Researcher: The target is a YqgU-like six-bladed beta-propeller domain-containing protein from Listeria fleischmannii, possibly just one domain of it: MIQAKKGKSTVFIKYNIFSGKEKSILTMNSLISDVQLSPDSTQFLVYAIQNDDKVNLSVYQSSDGSMVMSKDMEPMSANFYWNPESVNKIMMIIFDQNFAYSAHLIDTETNELKKISTTSPFVSWYSDNLYVVNHKDLQNELGNLYLEDSRDQEPESLIVANILQFAVSHNVLLTTERSANSKEVTYDFRTIGFQTIYKYQMPREYDELGTFIPYFDVNFTDKIFLTFEPYESKR

The starting design is a 74-residue minibinder: EPEKLPTRAITEDGEEVEGNLAEVNGQYVLMLYYKDLPIPKVAPAPSLFELMRKERVKELEITNPDGSIERVER

Predicted complex (target, then binder):
Amino acid sequence: MIQAKKGKSTVFIKYNIFSGKEKSILTMNSLISDVQLSPDSTQFLVYAIQNDDKVNLSVYQSSDGSMVMSKDMEPMSANFYWNPESVNKIMMIIFDQNFAYSAHLIDTETNELKKISTTSPFVSWYSDNLYVVNHKDLQNELGNLYLEDSRDQEPESLIVANILQFAVSHNVLLTTERSANSKEVTYDFRTIGFQTIYKYQMPREYDELGTFIPYFDVNFTDKIFLTFEPYESKR
Amino acid sequence: EPEKLPTRAITEDGEEVEGNLAEVNGQYVLMLYYKDLPIPKVAPAPSLFELMRKERVKELEITNPDGSIERVER
């Protein structure tokens, strides 16, 4: 999907990268604050300014621009996190001017908004109901990852301790960790049950803070894991 | 309550944007007050450099609580 501006209008275009053909699927005259494609690419959201006192969150089908939902809201600084397994489920994290946050689940099929409790505004969906949060210790800059359930208020479950950074994609959890000898950073990829499926180490001088997050993907049906590593990139 | 640090950002195209930076749960959140948006743009990121990359910011000028100024470039 490609977003293009034409005067005061925004045009959303479906672009075929092989043929070069474009198709306009939606035009709107609103000032746009955010646009996101769903993980499966079948839908996209638009967070737009309606006027000085209103914003609108809307969701559209990528195929033809037909509307799935539309919700007017108070002007709020929000971030949206689309569930990787349920296209109808979006988490909204709202920050106020004092950096206090609230978390909400949006069901785009019912147009319902439900406030939930999270232990951190920095969430990453892992699966349909589960998300990962990081609790960082500012003194040593290491984090502890917890698994939380969006359906209940139960205490979080610690899954990995003492990490530098993390990423979640396709039900794979990547963590970056300090090695025991402090000369290397370990990249550790985990799946269901958070057991390592692949790991490698990088000398600290290349990524001292463990902040380089490589692309990775997995196909569970064909048992394929794909990523890049700087020295010997294998699958 | 997180401590807000007044911040001035210079975008890749040279625009100066006022903002505030805070650390929440050990991660950075930057709010940028673009003149043509009635709501702040909020950008959480795992590091200051990632935050600058996501927001297309080449320079941040951060005012610490003691009045000292830190400059960060990418």

How does it sit?

Modeller: All structures and binding effects here come from computation rather than measurement. Binder Asn20, Ala22, Val29 and Met31 gather around target Phe99, while binder Val24, Gln27 and Pro44 meet target Phe122. The backbone at binder Pro40 and Val42 hydrogen-bonds to target Ser77 and Asn79.

Researcher: Is binding worse or better with Ala45Gly + Leu48Val?

Modeller: Predicted to be better, so this becomes the working design. Neither original residue touches the target steadily, nor does Val48, and Gly45 only grazes target Phe122. These contacts don't explain the gain.

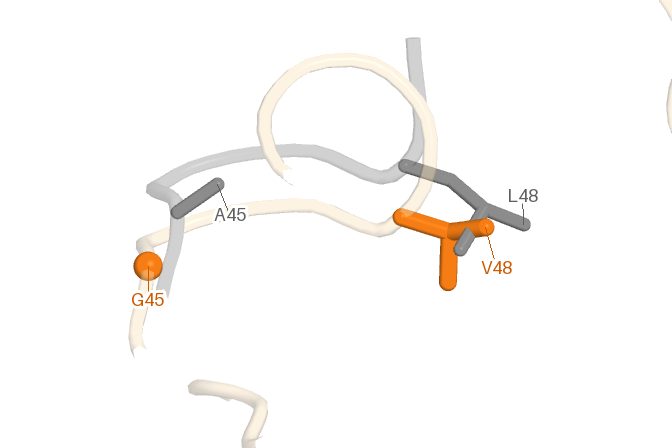
Ala45Gly + Leu48Val, with old side chains gray and new ones orange; target residues, otherwise blue, are too distant to appear. Here and below, any dashes link polar atoms that lie close in one sampled model; only those that persist from model to model count as bonds in the text.

Researcher: Assume Pro46Asp + Phe49Arg were introduced. Is binding predicted to drop?

Modeller: No, it's predicted to rise, and both are kept. Where proline has no steady contact, Asp46 hydrogen-bonds to target Asn134 and, through its backbone, target Lys136. Arg49 comes just within reach of target Asp207. Polar residues may suit this polar patch, though neither substitution is isolated.

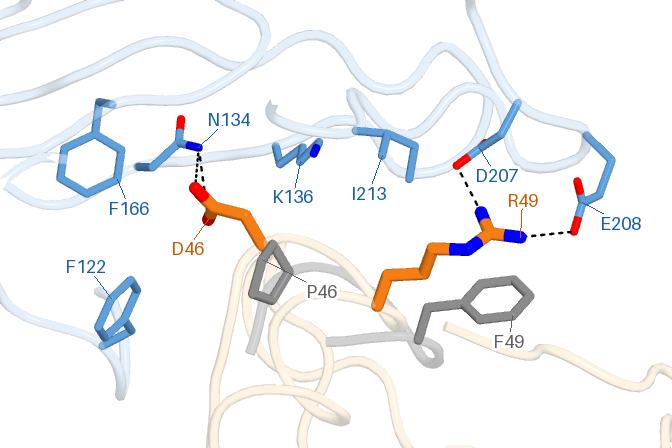
Pro46Asp + Phe49Arg near target Asn134, Lys136 and Asp207.

Researcher: Does Glu23Gly + Val24Ile + Asp36Ile improve binding?

Modeller: No, predicted binding is far worse. In the working design, Glu23 rests on target Leu138, and Val24 on target Tyr101 and Pro121. The mutant cannot be placed reliably; glycine may loosen the strand carrying those contacts.

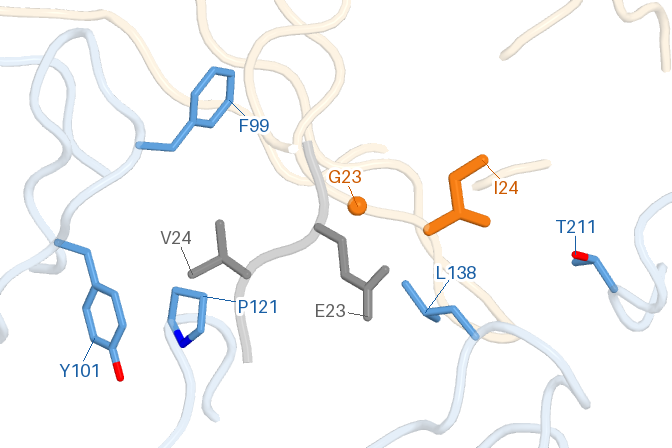
Val24Ile and Glu23Gly overlaid on the earlier pose, near target Tyr101, Pro121 and Leu138.

Researcher: Is binding worse or better with Asn20Gln + Glu23Asp + Lys54Tyr?

Modeller: Far worse, as modelled, with no dependable pose. Asn20 and Glu23 lie against target Phe99 and Leu138, and Lys54 brushes target Phe122. Changing side-chain size might spoil these fits, but the cause is unresolved.

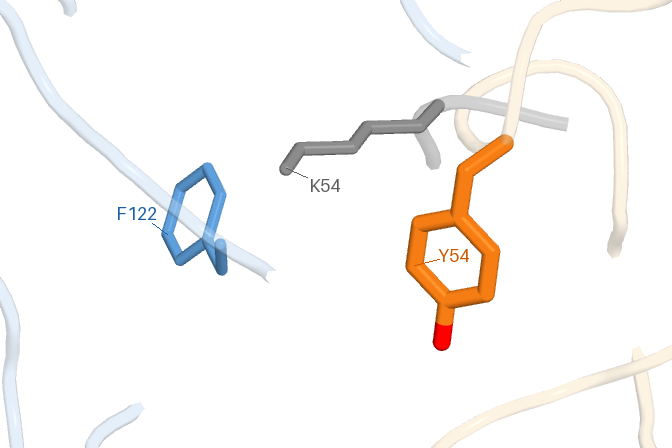
Lys54Tyr overlaid on the earlier pose, beside target Phe122.

Researcher: With Gly26Glu + Val48Gly, is binding predicted to drop?

Modeller: Yes, sharply, and the binder's placement becomes uncertain. Gly26 sits by target Lys136, perhaps with little room for glutamate despite the opposite charge. Val48 skims target Leu209, and glycine could weaken its helix.

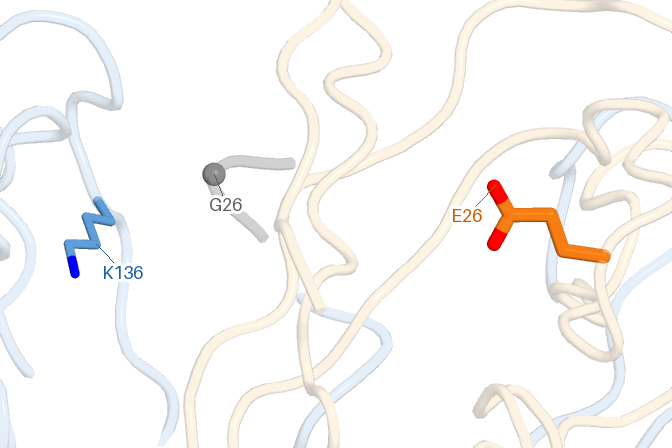
Gly26Glu overlaid on the earlier pose, beside target Lys136.

Researcher: Does Asn25His + Val72Ile improve binding?

Modeller: No, it's predicted to worsen. His25 keeps asparagine's hydrogen bond to the target Thr119 backbone but trades the one to target Tyr101 for packing, possibly a poor exchange. Ile72 also loses valine's faint contact with target Leu209.

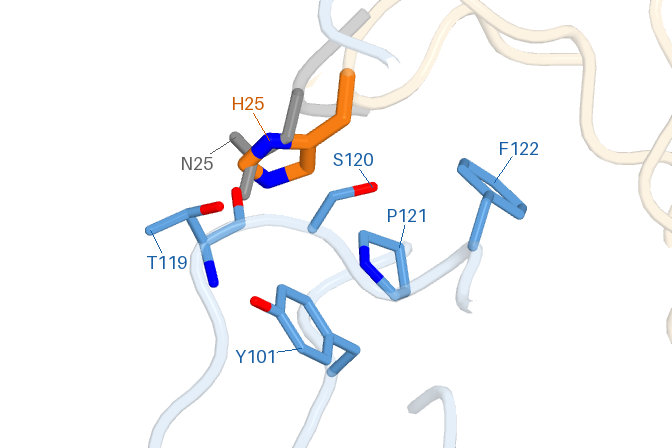
Asn25His among target Tyr101, Thr119 and Phe122.

Researcher: Is binding worse or better with Asp46Pro + Glu70Leu?

Modeller: Worse, by prediction. Leu70 gains packing against target Leu209, but Pro46 gives up the hydrogen bonds to target Asn134 and Lys136. Proline has neither a polar side chain nor a backbone NH, which fits the earlier gain when aspartate replaces it.

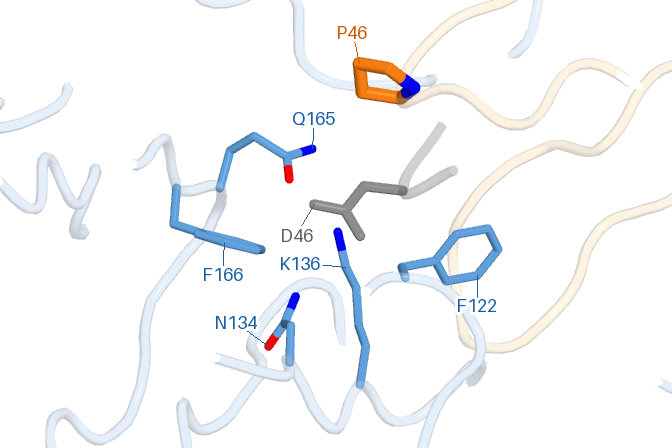
Asp46Pro near target Asn134, Lys136 and Gln165.

Researcher: Suppose Gln27Leu + Lys41Tyr + Ala43Gly were introduced. Is binding expected to fall?

Modeller: Yes, steeply. Leu27 still meets target Phe122 but cannot make glutamine's hydrogen bond to the target Asn134 backbone. Binder positions 41 and 43 lose light contacts with target Ser33 and Asn79. Any of these could contribute.

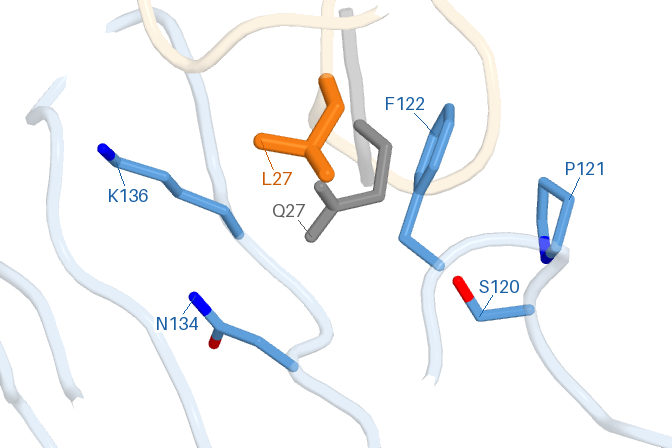
Gln27Leu near target Phe122, Asn134 and Lys136.

Researcher: Does Lys4Leu + Gly26Ala + Tyr28Lys improve binding?

Modeller: No, computed binding is much worse. Leu4 stays on target Phe99 but forfeits lysine's hydrogen bonds to target Gln97 and Asn98. Lys28 loses tyrosine's packing against target Leu138, which Ala26 now touches instead. The missing polar contacts may be part of the cost.

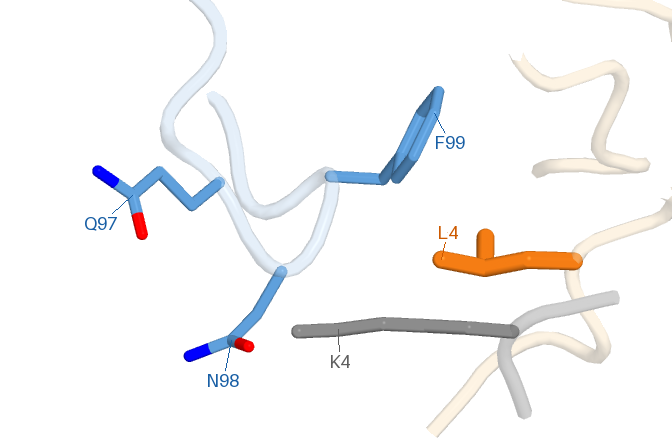
Lys4Leu beside target Gln97, Asn98 and Phe99.

Researcher: Is binding worse or better with Met31Glu + Pro44Tyr + Asp46Leu?

Modeller: Predicted to be far worse, with no trustworthy pose. A charge replaces methionine against target Phe99, a bulky ring replaces proline against target Phe95, Pro121 and Phe122, and leucine removes aspartate's hydrogen-bonding group. Each is a plausible culprit.

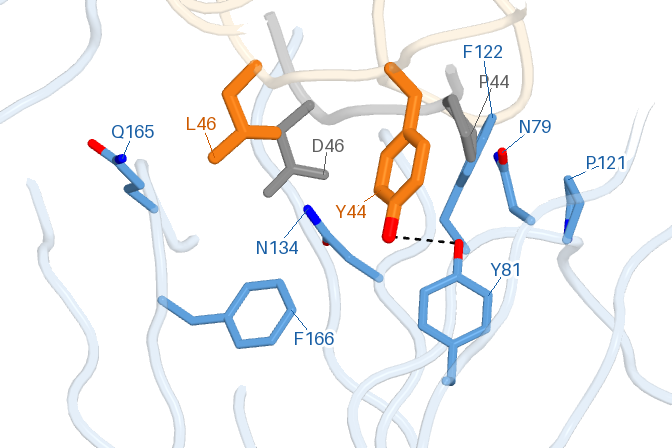
Pro44Tyr and Asp46Leu near target Pro121, Phe122 and Asn134.

Researcher: Assume Tyr28Arg + Ile39Leu + Val48Leu were introduced. Is binding predicted to drop?

Modeller: No, it's predicted to rise, and all three join the working design. Arg28 retains contact with target Leu138 and adds a salt bridge to target Glu141, despite the like charge of target Lys136 nearby. Leu39 keeps target Pro75 while exchanging target Ile49 for Met76. The restored Leu48 settles against target Leu209, which valine scarcely reaches. Charge pairing and hydrophobic fit may both help.

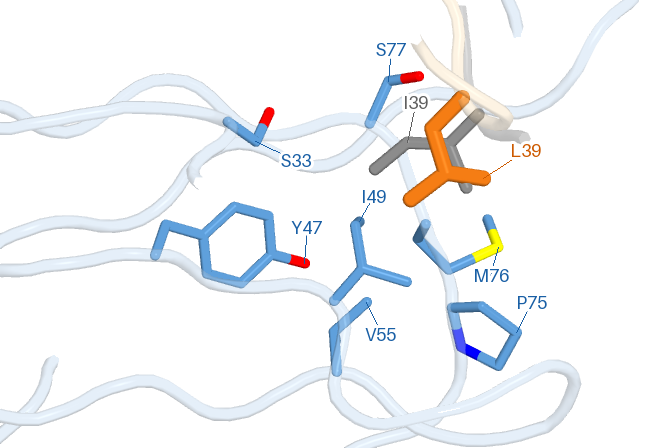
Ile39Leu among target Ile49, Pro75 and Met76.

Researcher: Does Lys41Arg + Asp46Asn improve binding?

Modeller: No, predicted binding weakens. Arg41 preserves the hydrogen bond to the target Ser33 backbone. Asn46 keeps aspartate's bond to the target Phe166 backbone but loses those to target Asn134 and Lys136. The two side chains are similar in shape, so the carboxylate itself may matter.

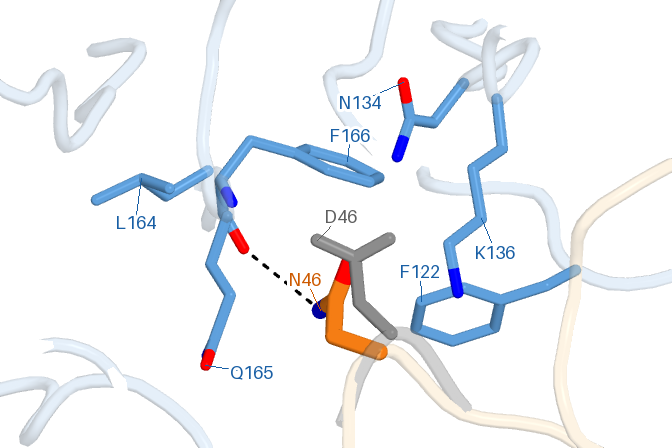
Asp46Asn near target Asn134, Lys136 and Phe166.

Researcher: Is binding worse or better with Val42Phe + Met52Ala?

Modeller: Much worse, as predicted. Phe42 keeps valine's contacts and reaches target Phe99, while Ala52 loses a light touch on target Leu209. The binder shifts, and its Gly26 and Gln27 lose hydrogen bonds to the target backbone. The larger ring may push it out of register.

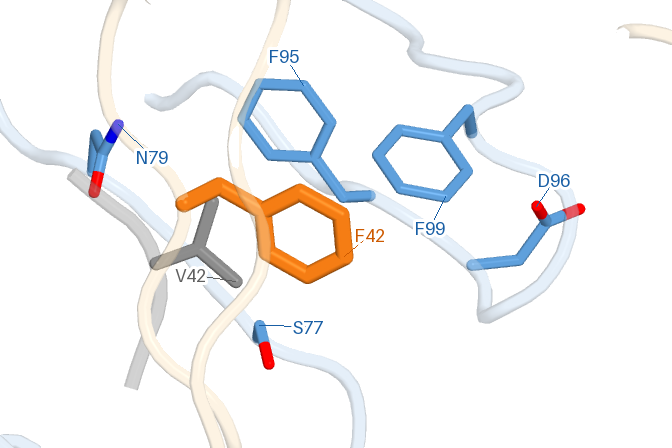
Val42Phe among target Ser77, Asn79, Phe95 and Phe99.

Researcher: With Leu37Val + Leu39Tyr, is binding expected to drop?

Modeller: Yes, greatly. Val37 leaves target Leu31 for Ile49. Tyr39 packs more widely than leucine and hydrogen-bonds to target Ser33, yet binder Asn25 and Gly26 lose their bonds to target Tyr101 and Lys136. Extra contact here may cost fit elsewhere.

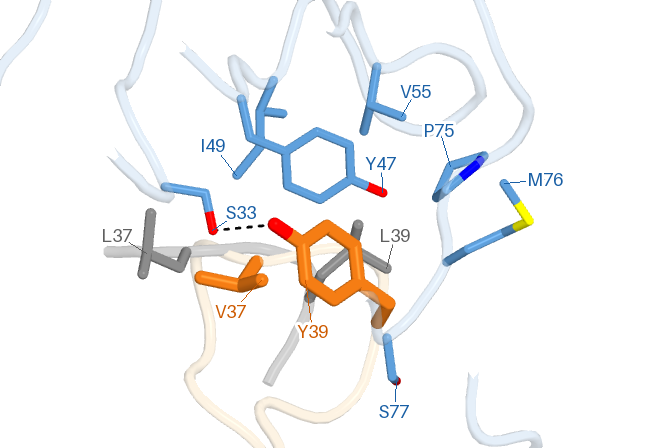
Leu37Val + Leu39Tyr near target Ser33, Ile49 and Pro75.

Researcher: Does Asn25Thr + Val29Ile improve binding?

Modeller: No, modelled binding is far worse. Ile29 adds target Phe122 to valine's contacts, but Thr25 makes only glancing contact, losing the hydrogen bonds to target Tyr101 and Thr119. Together with the histidine mutant, this suggests asparagine's amide fits particularly well.

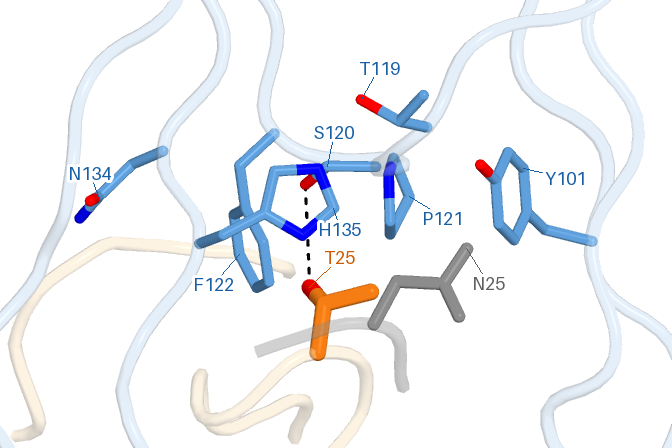
Asn25Thr near target Tyr101, Thr119 and Ser120.

Researcher: Is binding worse or better with Leu37Gln + Glu70Met?

Modeller: Neither; it's predicted to stay about level, so the working design stands. Gln37 has less contact with target Leu31, while Met70 replaces a like-charge encounter with target Glu208 by packing. The effects may cancel, or both may be small.

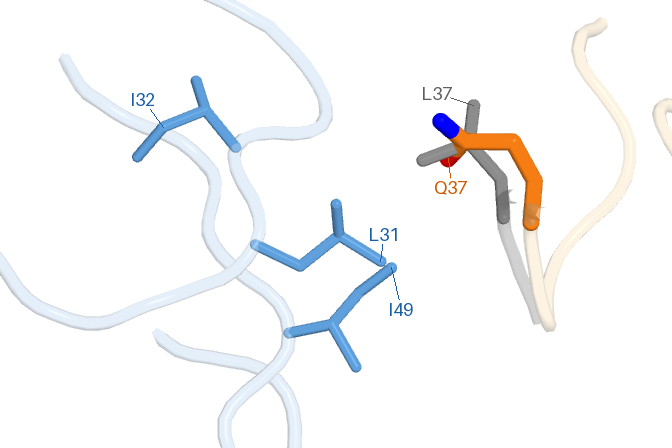
Leu37Gln near target Leu31, Ile32 and Ile49.

Researcher: Which design comes out best overall?

Modeller: The one carrying Tyr28Arg + Ile39Leu + Ala45Gly + Pro46Asp + Phe49Arg, with position 48 back at leucine. It is predicted to bind far better than the start, with a confidently modelled interface: EPEKLPTRAITEDGEEVEGNLAEVNGQRVLMLYYKDLPLPKVAPGDSLRELMRKERVKELEITNPDGSIERVER

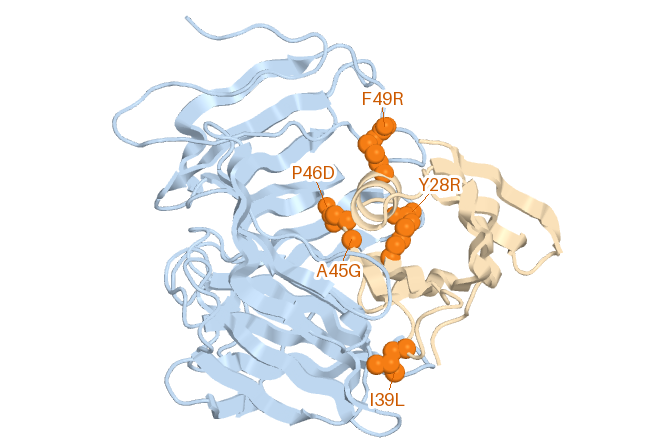
The final complex, target pale blue and binder pale orange, with side chains that differ from the start as orange spheres.

Researcher: What does this target want from a binder?

Modeller: The substitutions come in groups, so preferences at single positions are inferences. The predictions favor modestly sized nonpolar side chains, as at binder Val24, Val29, Met31, Val42 and Pro44, against the aromatic patch of target Phe95, Phe99, Tyr101 and Phe122. Leucines at binder 39 and 48 extend the packing to target Met76 and Leu209.

Around that patch, they favor precisely matched polar groups: binder Lys4 for target Gln97 and Asn98, Asn25 for target Tyr101 and Thr119, and Gln27 and Asp46 for target Asn134. In the final design, binder Arg28 and Arg49 form salt bridges with target Glu141 and Asp207.

They disfavor mutants that put aromatic rings at binder 39, 42 or 44, add a side chain at Gly26, or replace Asn25 or Asp46. Added packing seems a poor trade when it costs these hydrogen bonds.